# Swapping side chains in a Knr4/Smi1-like domain binder

The target is a Knr4/Smi1-like domain-containing protein from Acinetobacter.

Target sequence: MTLLKTHIEFRSDNFPPTSEEKEEWDRQIWGHTLAKYLSEELPKYGLNVSDFINEDWGYLIPLADEKFKGIWVGCNHYQEYENGFWVFIDPCRPIIKKGFFKKIDISEQLTFVADILNEILTSNPEIYAQHWWDEKDMKLIGE

Starting minibinder: QEKRYLLFLLYLRVKMSRENRIIFRLLLRVIRKHKDEVDKEEVAKRIRSFIRAGDAEGFKAFIQELFDKYGVKADVDAFDFDELVRIYNSN

The two are predicted to dock like this:
Amino acid sequence: MTLLKTHIEFRSDNFPPTSEEKEEWDRQIWGHTLAKYLSEELPKYGLNVSDFINEDWGYLIPLADEKFKGIWVGCNHYQEYENGFWVFIDPCRPIIKKGFFKKIDISEQLTFVADILNEILTSNPEIYAQHWWDEKDMKLIGE
Amino acid sequence: QEKRYLLFLLYLRVKMSRENRIIFRLLLRVIRKHKDEVDKEEVAKRIRSFIRAGDAEGFKAFIQELFDKYGVKADVDAFDFDELVRIYNSN
């Protein structure tokens, strides 16, 4: 079974930490500028968003349209590079449970979101070194 | 490649409960602040090994030893290792 690629890493100098991020937690968590950028770009491609939320691991961008209910985009700084970032789609599995006995196939929605993220991230000349990962490969990094 | 071991740990952290994420936040901080002494490849490999073996006690002892060495105070015994195993083995 081919797993969906739902995680993308890349590099860019255009998403520096904010003043607040520089002061908090030894800059372990930043990505506000990236989250703002994605929140502004996603609607241009037909993925409406309402806001983005600061989590203790990064930033969460819920998709606002009913068709994408329960799907969100996460992002943060990828600490192994000063200008490294990663973005992911959750849920990252094509089949999800709705209630006790109902399963819903969201592979079309996940693919649509991934294609739009790819277009946003590859069409910007200030973003480079893009690499997509599926969940299996993420769990096996370094082996 | 050495430079992706933190991405593995970040992946696990994002999927955890808030309480468990505190432990991984502290772990990632130790790795970053002491990069000349702490081998992130070794840490990632050890954590994966404990998860695959279901070795909660080994995992907690390893994290506690690392935190003790660098003066980190945290309730490592309260870490929900079963959650970590479920995350790693989820489809």

All structures and binding effects here come from computation, not measurement.

## Step 1: tyrosine 5 to arginine, phenylalanine 8 to valine, arginine 25 to glutamine

Problem: What follows from replacing two aromatics in the binder's helix 1 and an arginine in helix 2?

Solution: The combination is computed to be strongly unfavorable. In the parent sequence, Tyr5 rests against target Gly142, Phe8 covers target Lys139 and Ile141, and Arg25 grazes target Gln28. The variant cannot be placed reliably, so its contacts are unknown, though losing both rings is a plausible cause.

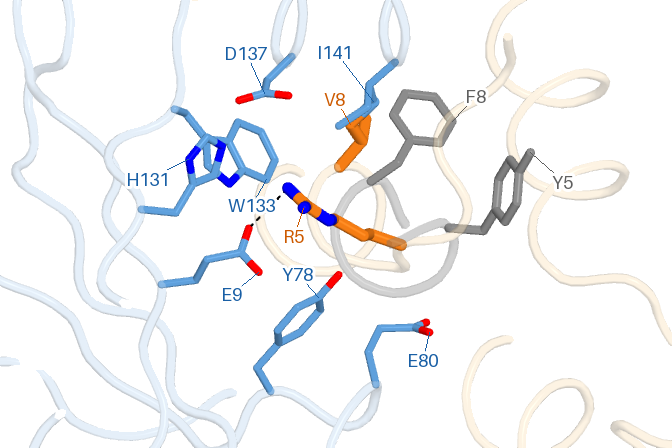
Tyrosine 5 to arginine and phenylalanine 8 to valine near target Glu80 and Ile141, with old side chains gray, new ones orange and target residues blue. Throughout, dashed lines are the polar contacts of just the one model drawn; the description keeps to bonds found in a majority of the models.

## Step 2: glutamate 2 to aspartate

Problem: Does a shorter acid in the binder's opening loop matter?

Solution: This swap is computed to be neutral. Glu2 has no lasting partner, while Asp2 touches and hydrogen-bonds to target Tyr81. The added contact brings no evident gain, and Glu2 stays.

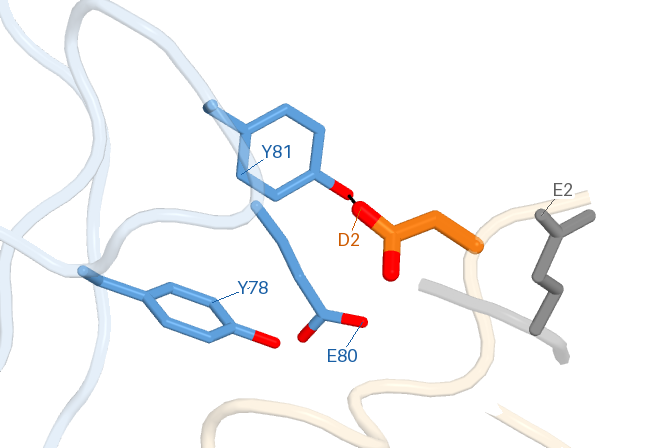
Glutamate 2 to aspartate beside target Tyr78, Glu80 and Tyr81.

## Step 3: glutamate 41 to arginine

Problem: What does reversing a charge in the binder's helix 3 do?

Solution: The reversal is also computed to be neutral. Neither side chain keeps hold of the target, which probably explains the indifference. The parent sequence stands.

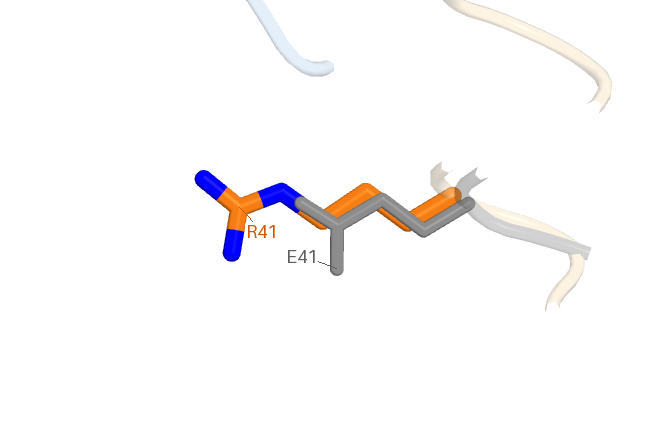
Glutamate 41 to arginine, with no target residue close enough to draw.

## Step 4: leucine 10 to glutamine, arginine 13 to methionine, leucine 28 to phenylalanine

Problem: How does the binder fare with these swaps across helices 1 and 2?

Solution: Together they are computed to be favorable, and all enter the parent sequence. Leu10 lies against target Trp86, whereas Gln10 meets target Tyr78 and hydrogen-bonds to Asn76 and the backbone of His77 and Gln79. An amide can satisfy polar groups that leucine cannot. Phe28 settles against target Gln79, where Leu28 only brushed target Gln28. These gains may outweigh losing Arg13's bond to the target's Asp56 backbone, but no swap is tested alone.

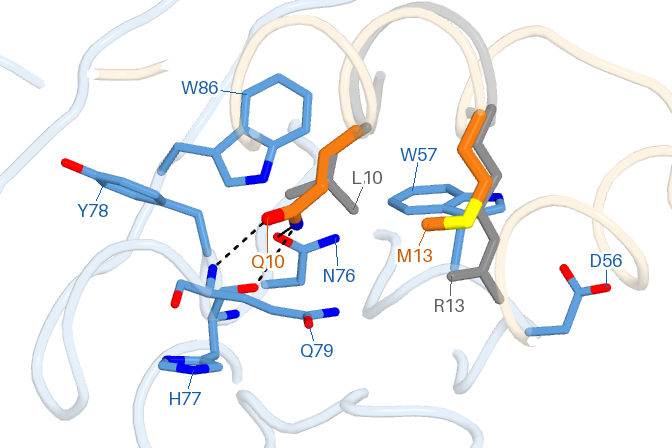
Leucine 10 to glutamine and arginine 13 to methionine near target Asp56, Asn76 and Trp86.

## Step 5: arginine 4 to lysine, arginine 18 to isoleucine, arginine 25 to glutamine

Problem: Can the binder spare arginines in its opening loop and helix 2?

Solution: The set is computed to be unfavorable and is dropped. Lys4 keeps the salt bridge to target Glu9 but loses arginine's contact with Trp133 and Ile141. Binder positions 18 and 25 both give up salt bridges to target Asp56, although Gln25 still hydrogen-bonds there. Weaker charge pairing may contribute.

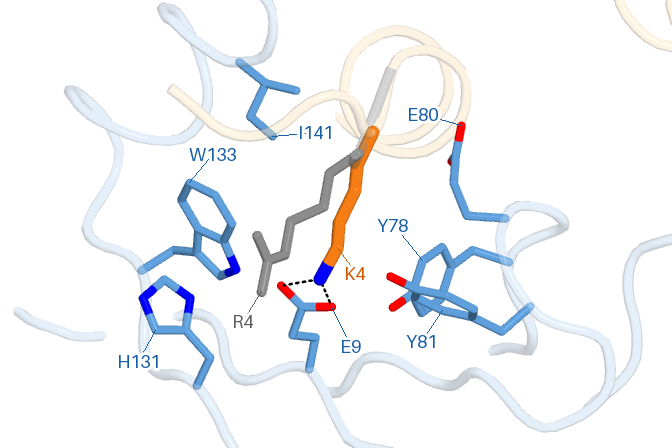
Arginine 4 to lysine near target Glu9, Trp133 and Ile141.

## Step 6: lysine 3 to arginine, valine 14 to isoleucine, tyrosine 88 to histidine

Problem: Are modest changes tolerated in the binder's opening loop, helix 1 and helix 5?

Solution: They are computed to be unfavorable, so none is kept. Position 3 stays peripheral, and Ile14 meets the same target rings as valine: Trp57, Trp86 and Phe88. His88 only skims target Lys139, which Tyr88 holds through close contact and a backbone hydrogen bond. That is a plausible cost, as is binder Tyr5's lost bond to target Glu80.

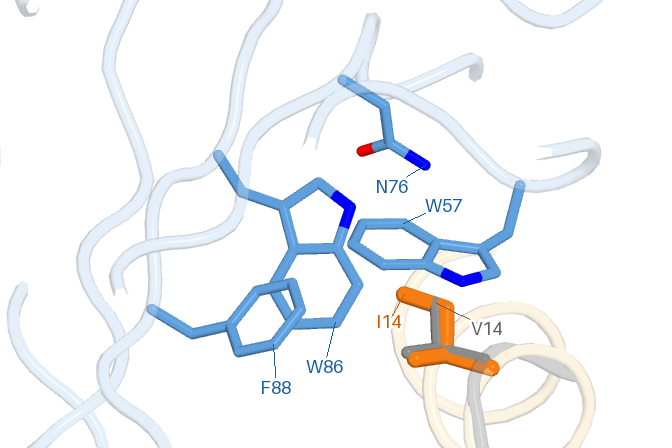
Valine 14 to isoleucine among target Trp57, Trp86 and Phe88.

## Step 7: lysine 3 to arginine, arginine 48 to glutamine, arginine 52 to tyrosine

Problem: What if the binder's opening loop gains an arginine while helix 3 loses two?

Solution: The exchange is computed to be unfavorable and is discarded. Arg3 gains a salt bridge to target Glu9, but binder Tyr5 and Leu6 lose backbone bonds to target Glu80. Gln48 keeps Arg48's bond to the target's Lys139 backbone, not that to Ile141. Neither Gln48 nor Tyr52 engages target Glu143, suggesting that this acid prefers positive partners.

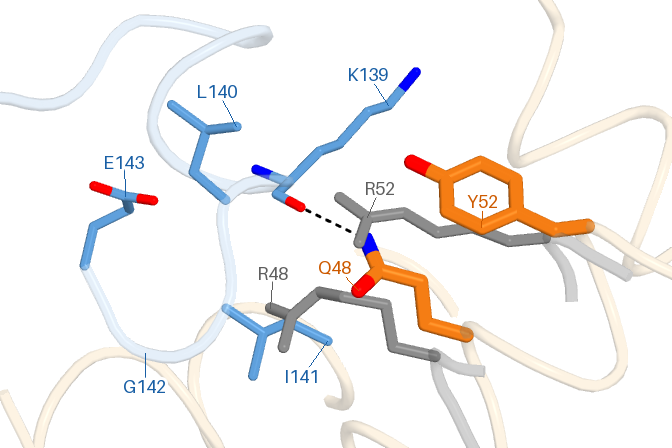
Arginine 48 to glutamine and arginine 52 to tyrosine along target Lys139 to Glu143.

## Step 8: methionine 16 to glutamine

Problem: What does a more polar residue do in the loop after the binder's helix 1?

Solution: On its own, this swap is computed to be favorable, and it joins the parent sequence. Neither residue has a stable target contact, so the effect is presumably indirect. Elsewhere, binder Ile87 gains a backbone bond to target Lys139, and binder Lys15 loses its salt bridge to target Glu135. These shifts do not clearly explain the gain.

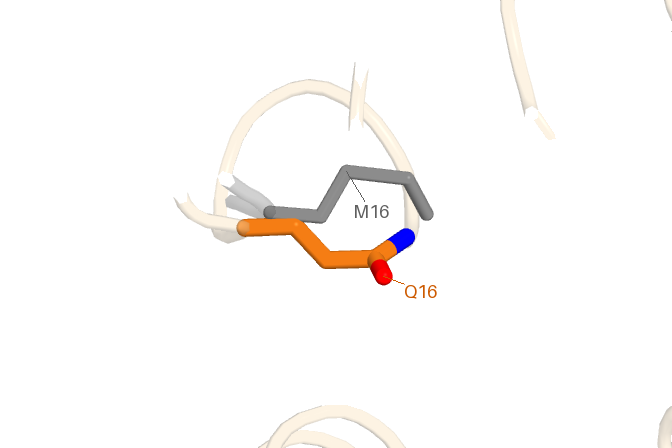
Methionine 16 to glutamine, with no target residue within drawing range.

## Step 9: arginine 4 to phenylalanine, leucine 6 to valine, lysine 45 to arginine

Problem: How do these swaps in the binder's opening loop, helix 1 and helix 3 combine?

Solution: The result is computed to be strongly unfavorable, leaving the parent sequence unchanged. Phe4 still lies against target Trp133 and Ile141, but a plain ring cannot reproduce arginine's salt bridge to Glu9 or hydrogen bonds to Tyr78 and Tyr81. Val6 loses leucine's backbone bond to target Glu80, and valine also suits helices less well. Position 45 has little target contact either way.

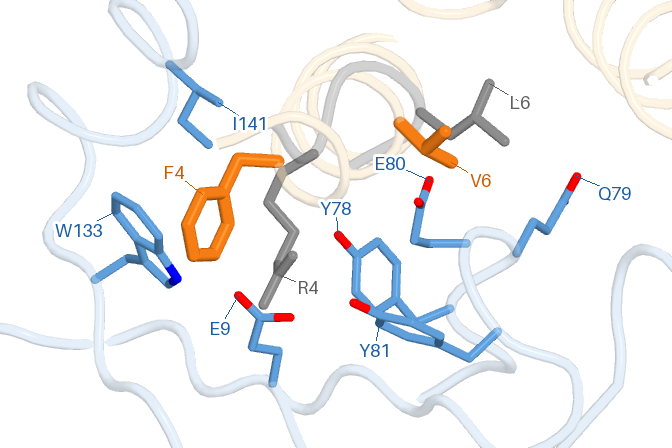
Arginine 4 to phenylalanine and leucine 6 to valine near target Glu9, Glu80 and Trp133.

## Step 10: arginine 18 to asparagine

Problem: Can a short amide stand in for this arginine in the binder's helix 2?

Solution: The swap is computed to be unfavorable, and Arg18 remains. It forms salt bridges with target Glu55 and Asp56, whereas Asn18 finds no regular partner. Isoleucine also loses contact here in step 5, so length and positive charge probably both help.

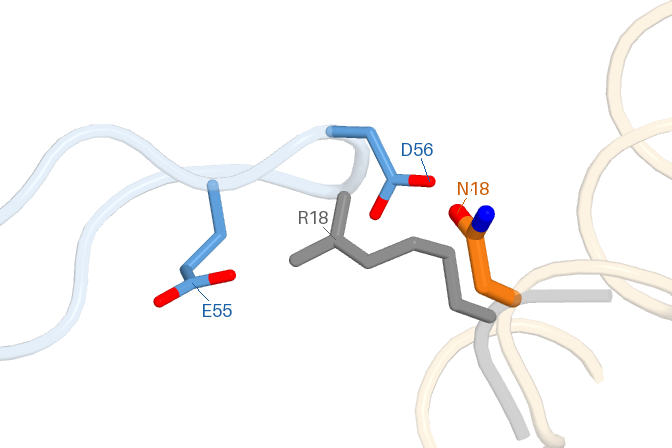
Arginine 18 to asparagine beside target Glu55 and Asp56.

## Step 11: tyrosine 11 to lysine, arginine 25 to asparagine, arginine 32 to asparagine

Problem: What happens when the binder's helix 1 gains a charge and helix 2 loses two?

Solution: These swaps are computed to be strongly unfavorable and are set aside. Tyr11 nestles among target His7, Glu135, Met138 and Lys139, hydrogen-bonding to Glu135. Lys11 instead meets target Trp133 and the Met138 backbone, and the binder shifts position. Asn25 keeps a bond to the target's Asp56 backbone, while Asn32 loses one to Arg27. The missing ring may have been an anchor.

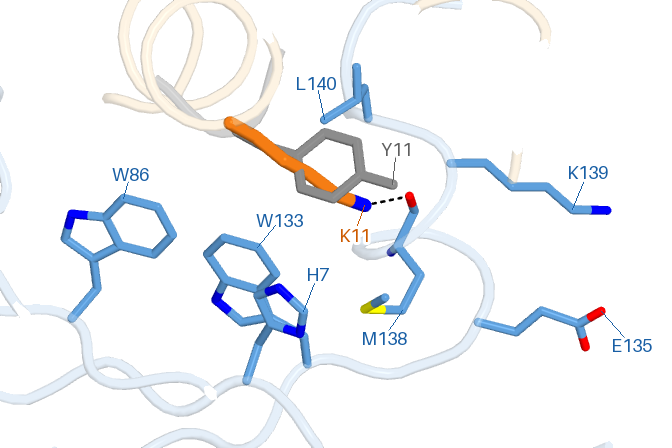
Tyrosine 11 to lysine near target His7, Glu135 and Met138.

## Step 12: leucine 7 to histidine, arginine 32 to tyrosine, arginine 52 to aspartate

Problem: How does the binder respond to one swap in each of its first three helices?

Solution: The trio is computed to be unfavorable and is not retained. Leu7 sits among target Tyr78, Trp86, Trp133, Met138 and Ile141. His7 loses Ile141 and, despite bonding to the target's Leu140 backbone, may be too polar for this pocket. Tyr32 gives up a bond to the target's Arg27 backbone, and Asp52 forfeits the salt bridge to target Glu143.

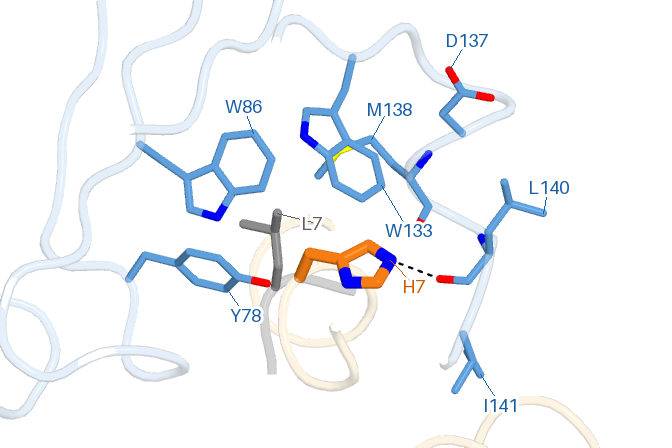
Leucine 7 to histidine among target Tyr78, Trp86, Met138 and Ile141.

## Step 13: tyrosine 5 to tryptophan, leucine 6 to methionine, arginine 21 to tyrosine

Problem: What do these uncharged replacements do in the binder's helices 1 and 2?

Solution: They are computed to be strongly unfavorable, and the parent sequence holds. Trp5 reaches target Ile141 while binder Phe8 loses it, and Met6 lacks leucine's contact with target Gln79. Tyr21 bonds to the target backbone at Asp56 and Trp57 but cannot supply Arg21's salt bridge to Asp56. The new contacts apparently fail to compensate.

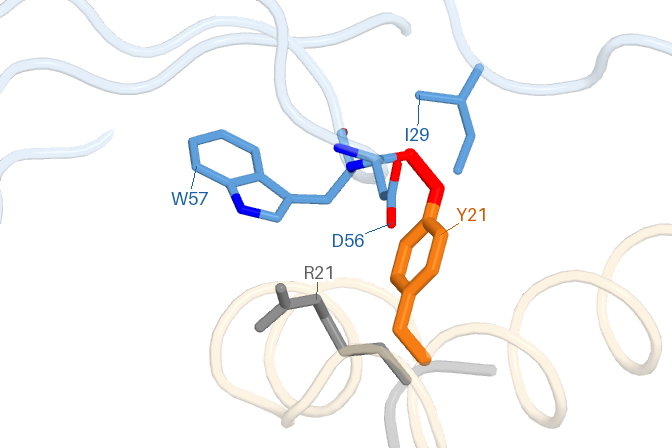
Arginine 21 to tyrosine beside target Ile29, Asp56 and Trp57.

## Step 14: arginine 4 to tryptophan, glutamine 10 to valine, lysine 40 to arginine

Problem: What comes of two hydrophobic swaps near the binder's start and a conservative one in helix 3?

Solution: This combination is computed to be strongly unfavorable and goes no further. Trp4 retains only target Ile141 from arginine's network. Val10 touches target Tyr78 but lacks glutamine's hydrogen bonds to Asn76 and the His77 backbone. Since Arg40 preserves lysine's salt bridge to target Glu80, the other swaps are likelier causes.

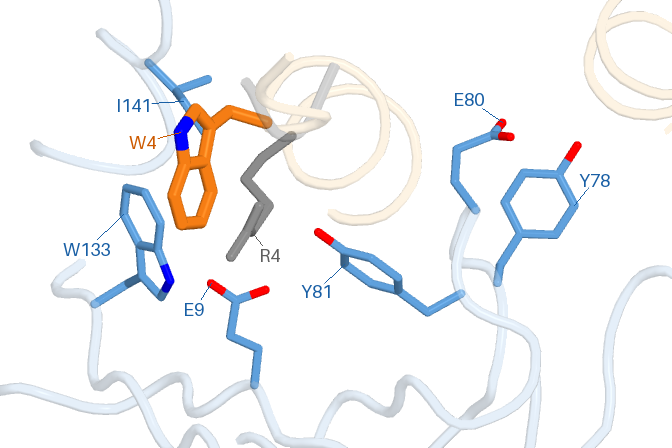
Arginine 4 to tryptophan near target Glu9, Trp133 and Ile141.

## Step 15: leucine 26 to asparagine, lysine 40 to proline, isoleucine 47 to valine

Problem: How do these swaps in the binder's helices 2 and 3 play out?

Solution: Jointly they are computed to be favorable, and they become part of the parent sequence. Pro40 gives up the salt bridge to target Glu80, and positions 26 and 47 stay off the interface. Binder Glu2 now pairs with target Arg11, though close to the like-charged Glu9, and binder Lys3 gains a backbone bond to target Tyr81. The benefit may be indirect, and the contacts leave its source unclear.

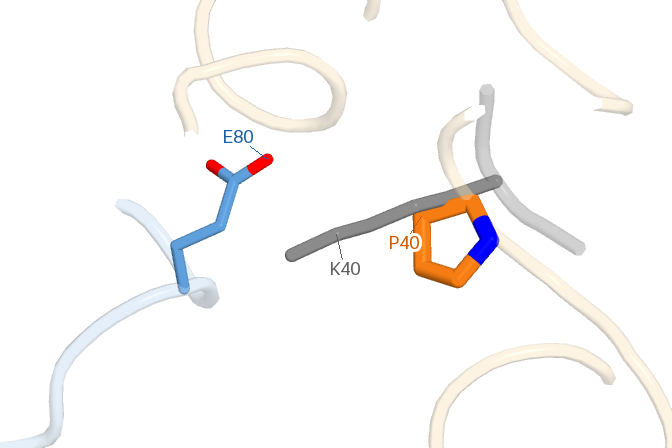
Lysine 40 to proline near target Glu80.

## Step 16: arginine 32 to tyrosine

Problem: What does this swap in the binder's helix 2 do alone?

Solution: It is computed to be neutral, and Arg32 is kept. Tyr32 still touches target Gln28 but loses the salt bridge and hydrogen bond to Asp26. Those contacts seem dispensable, which hints that the setback in step 12 comes from its other swaps.

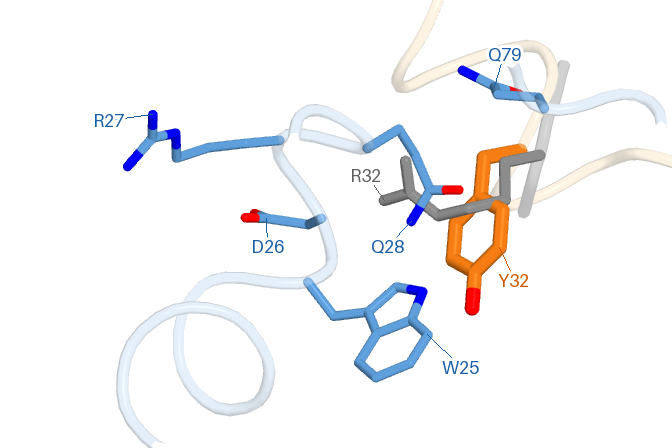
Arginine 32 to tyrosine near target Asp26 and Gln28.

## The resulting design

The best design carries the swaps from steps 4, 8 and 15. It is computed to be far more favorable than the start, with a confidently predicted interface.

Final sequence: QEKRYLLFLQYLMVKQSRENRIIFRNLFRVIRKHKDEVDPEEVAKRVRSFIRAGDAEGFKAFIQELFDKYGVKADVDAFDFDELVRIYNSN

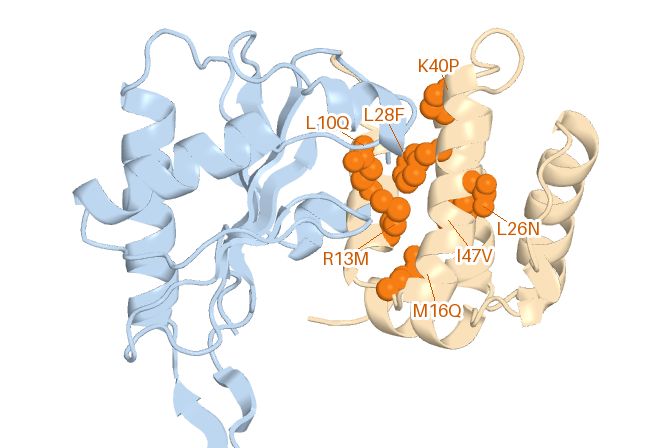
The whole final complex, with the target pale blue, the binder pale orange and side chains that differ from the start as orange spheres.

## What this target wants from a binder

The predictions favor a hydrophobic face on the binder's helix 1: Leu7 against target Tyr78, Trp86 and Met138, Phe8 on Ile141, Tyr11 between His7 and Lys139, and Val14 against Trp57 and Phe88. Alongside it, binder Tyr5 and Leu6 make backbone bonds to target Glu80, the Gln10 amide bonds to the target backbone, and Tyr88 holds target Lys139.

Around this core, they favor binder arginines facing target acids: position 4 at Glu9, 21 at Asp56, and 48 and 52 at Glu143. Arg18 is also worth keeping, although its salt bridges do not persist in the final model. The charges at binder positions 32 and 40 appear expendable.

The predictions argue against replacing the binder's Arg4 with lysine or an aromatic, putting polar residues at position 7, or removing the rings at 8 and 11. Most of that evidence comes from grouped swaps, so each preference is an inference.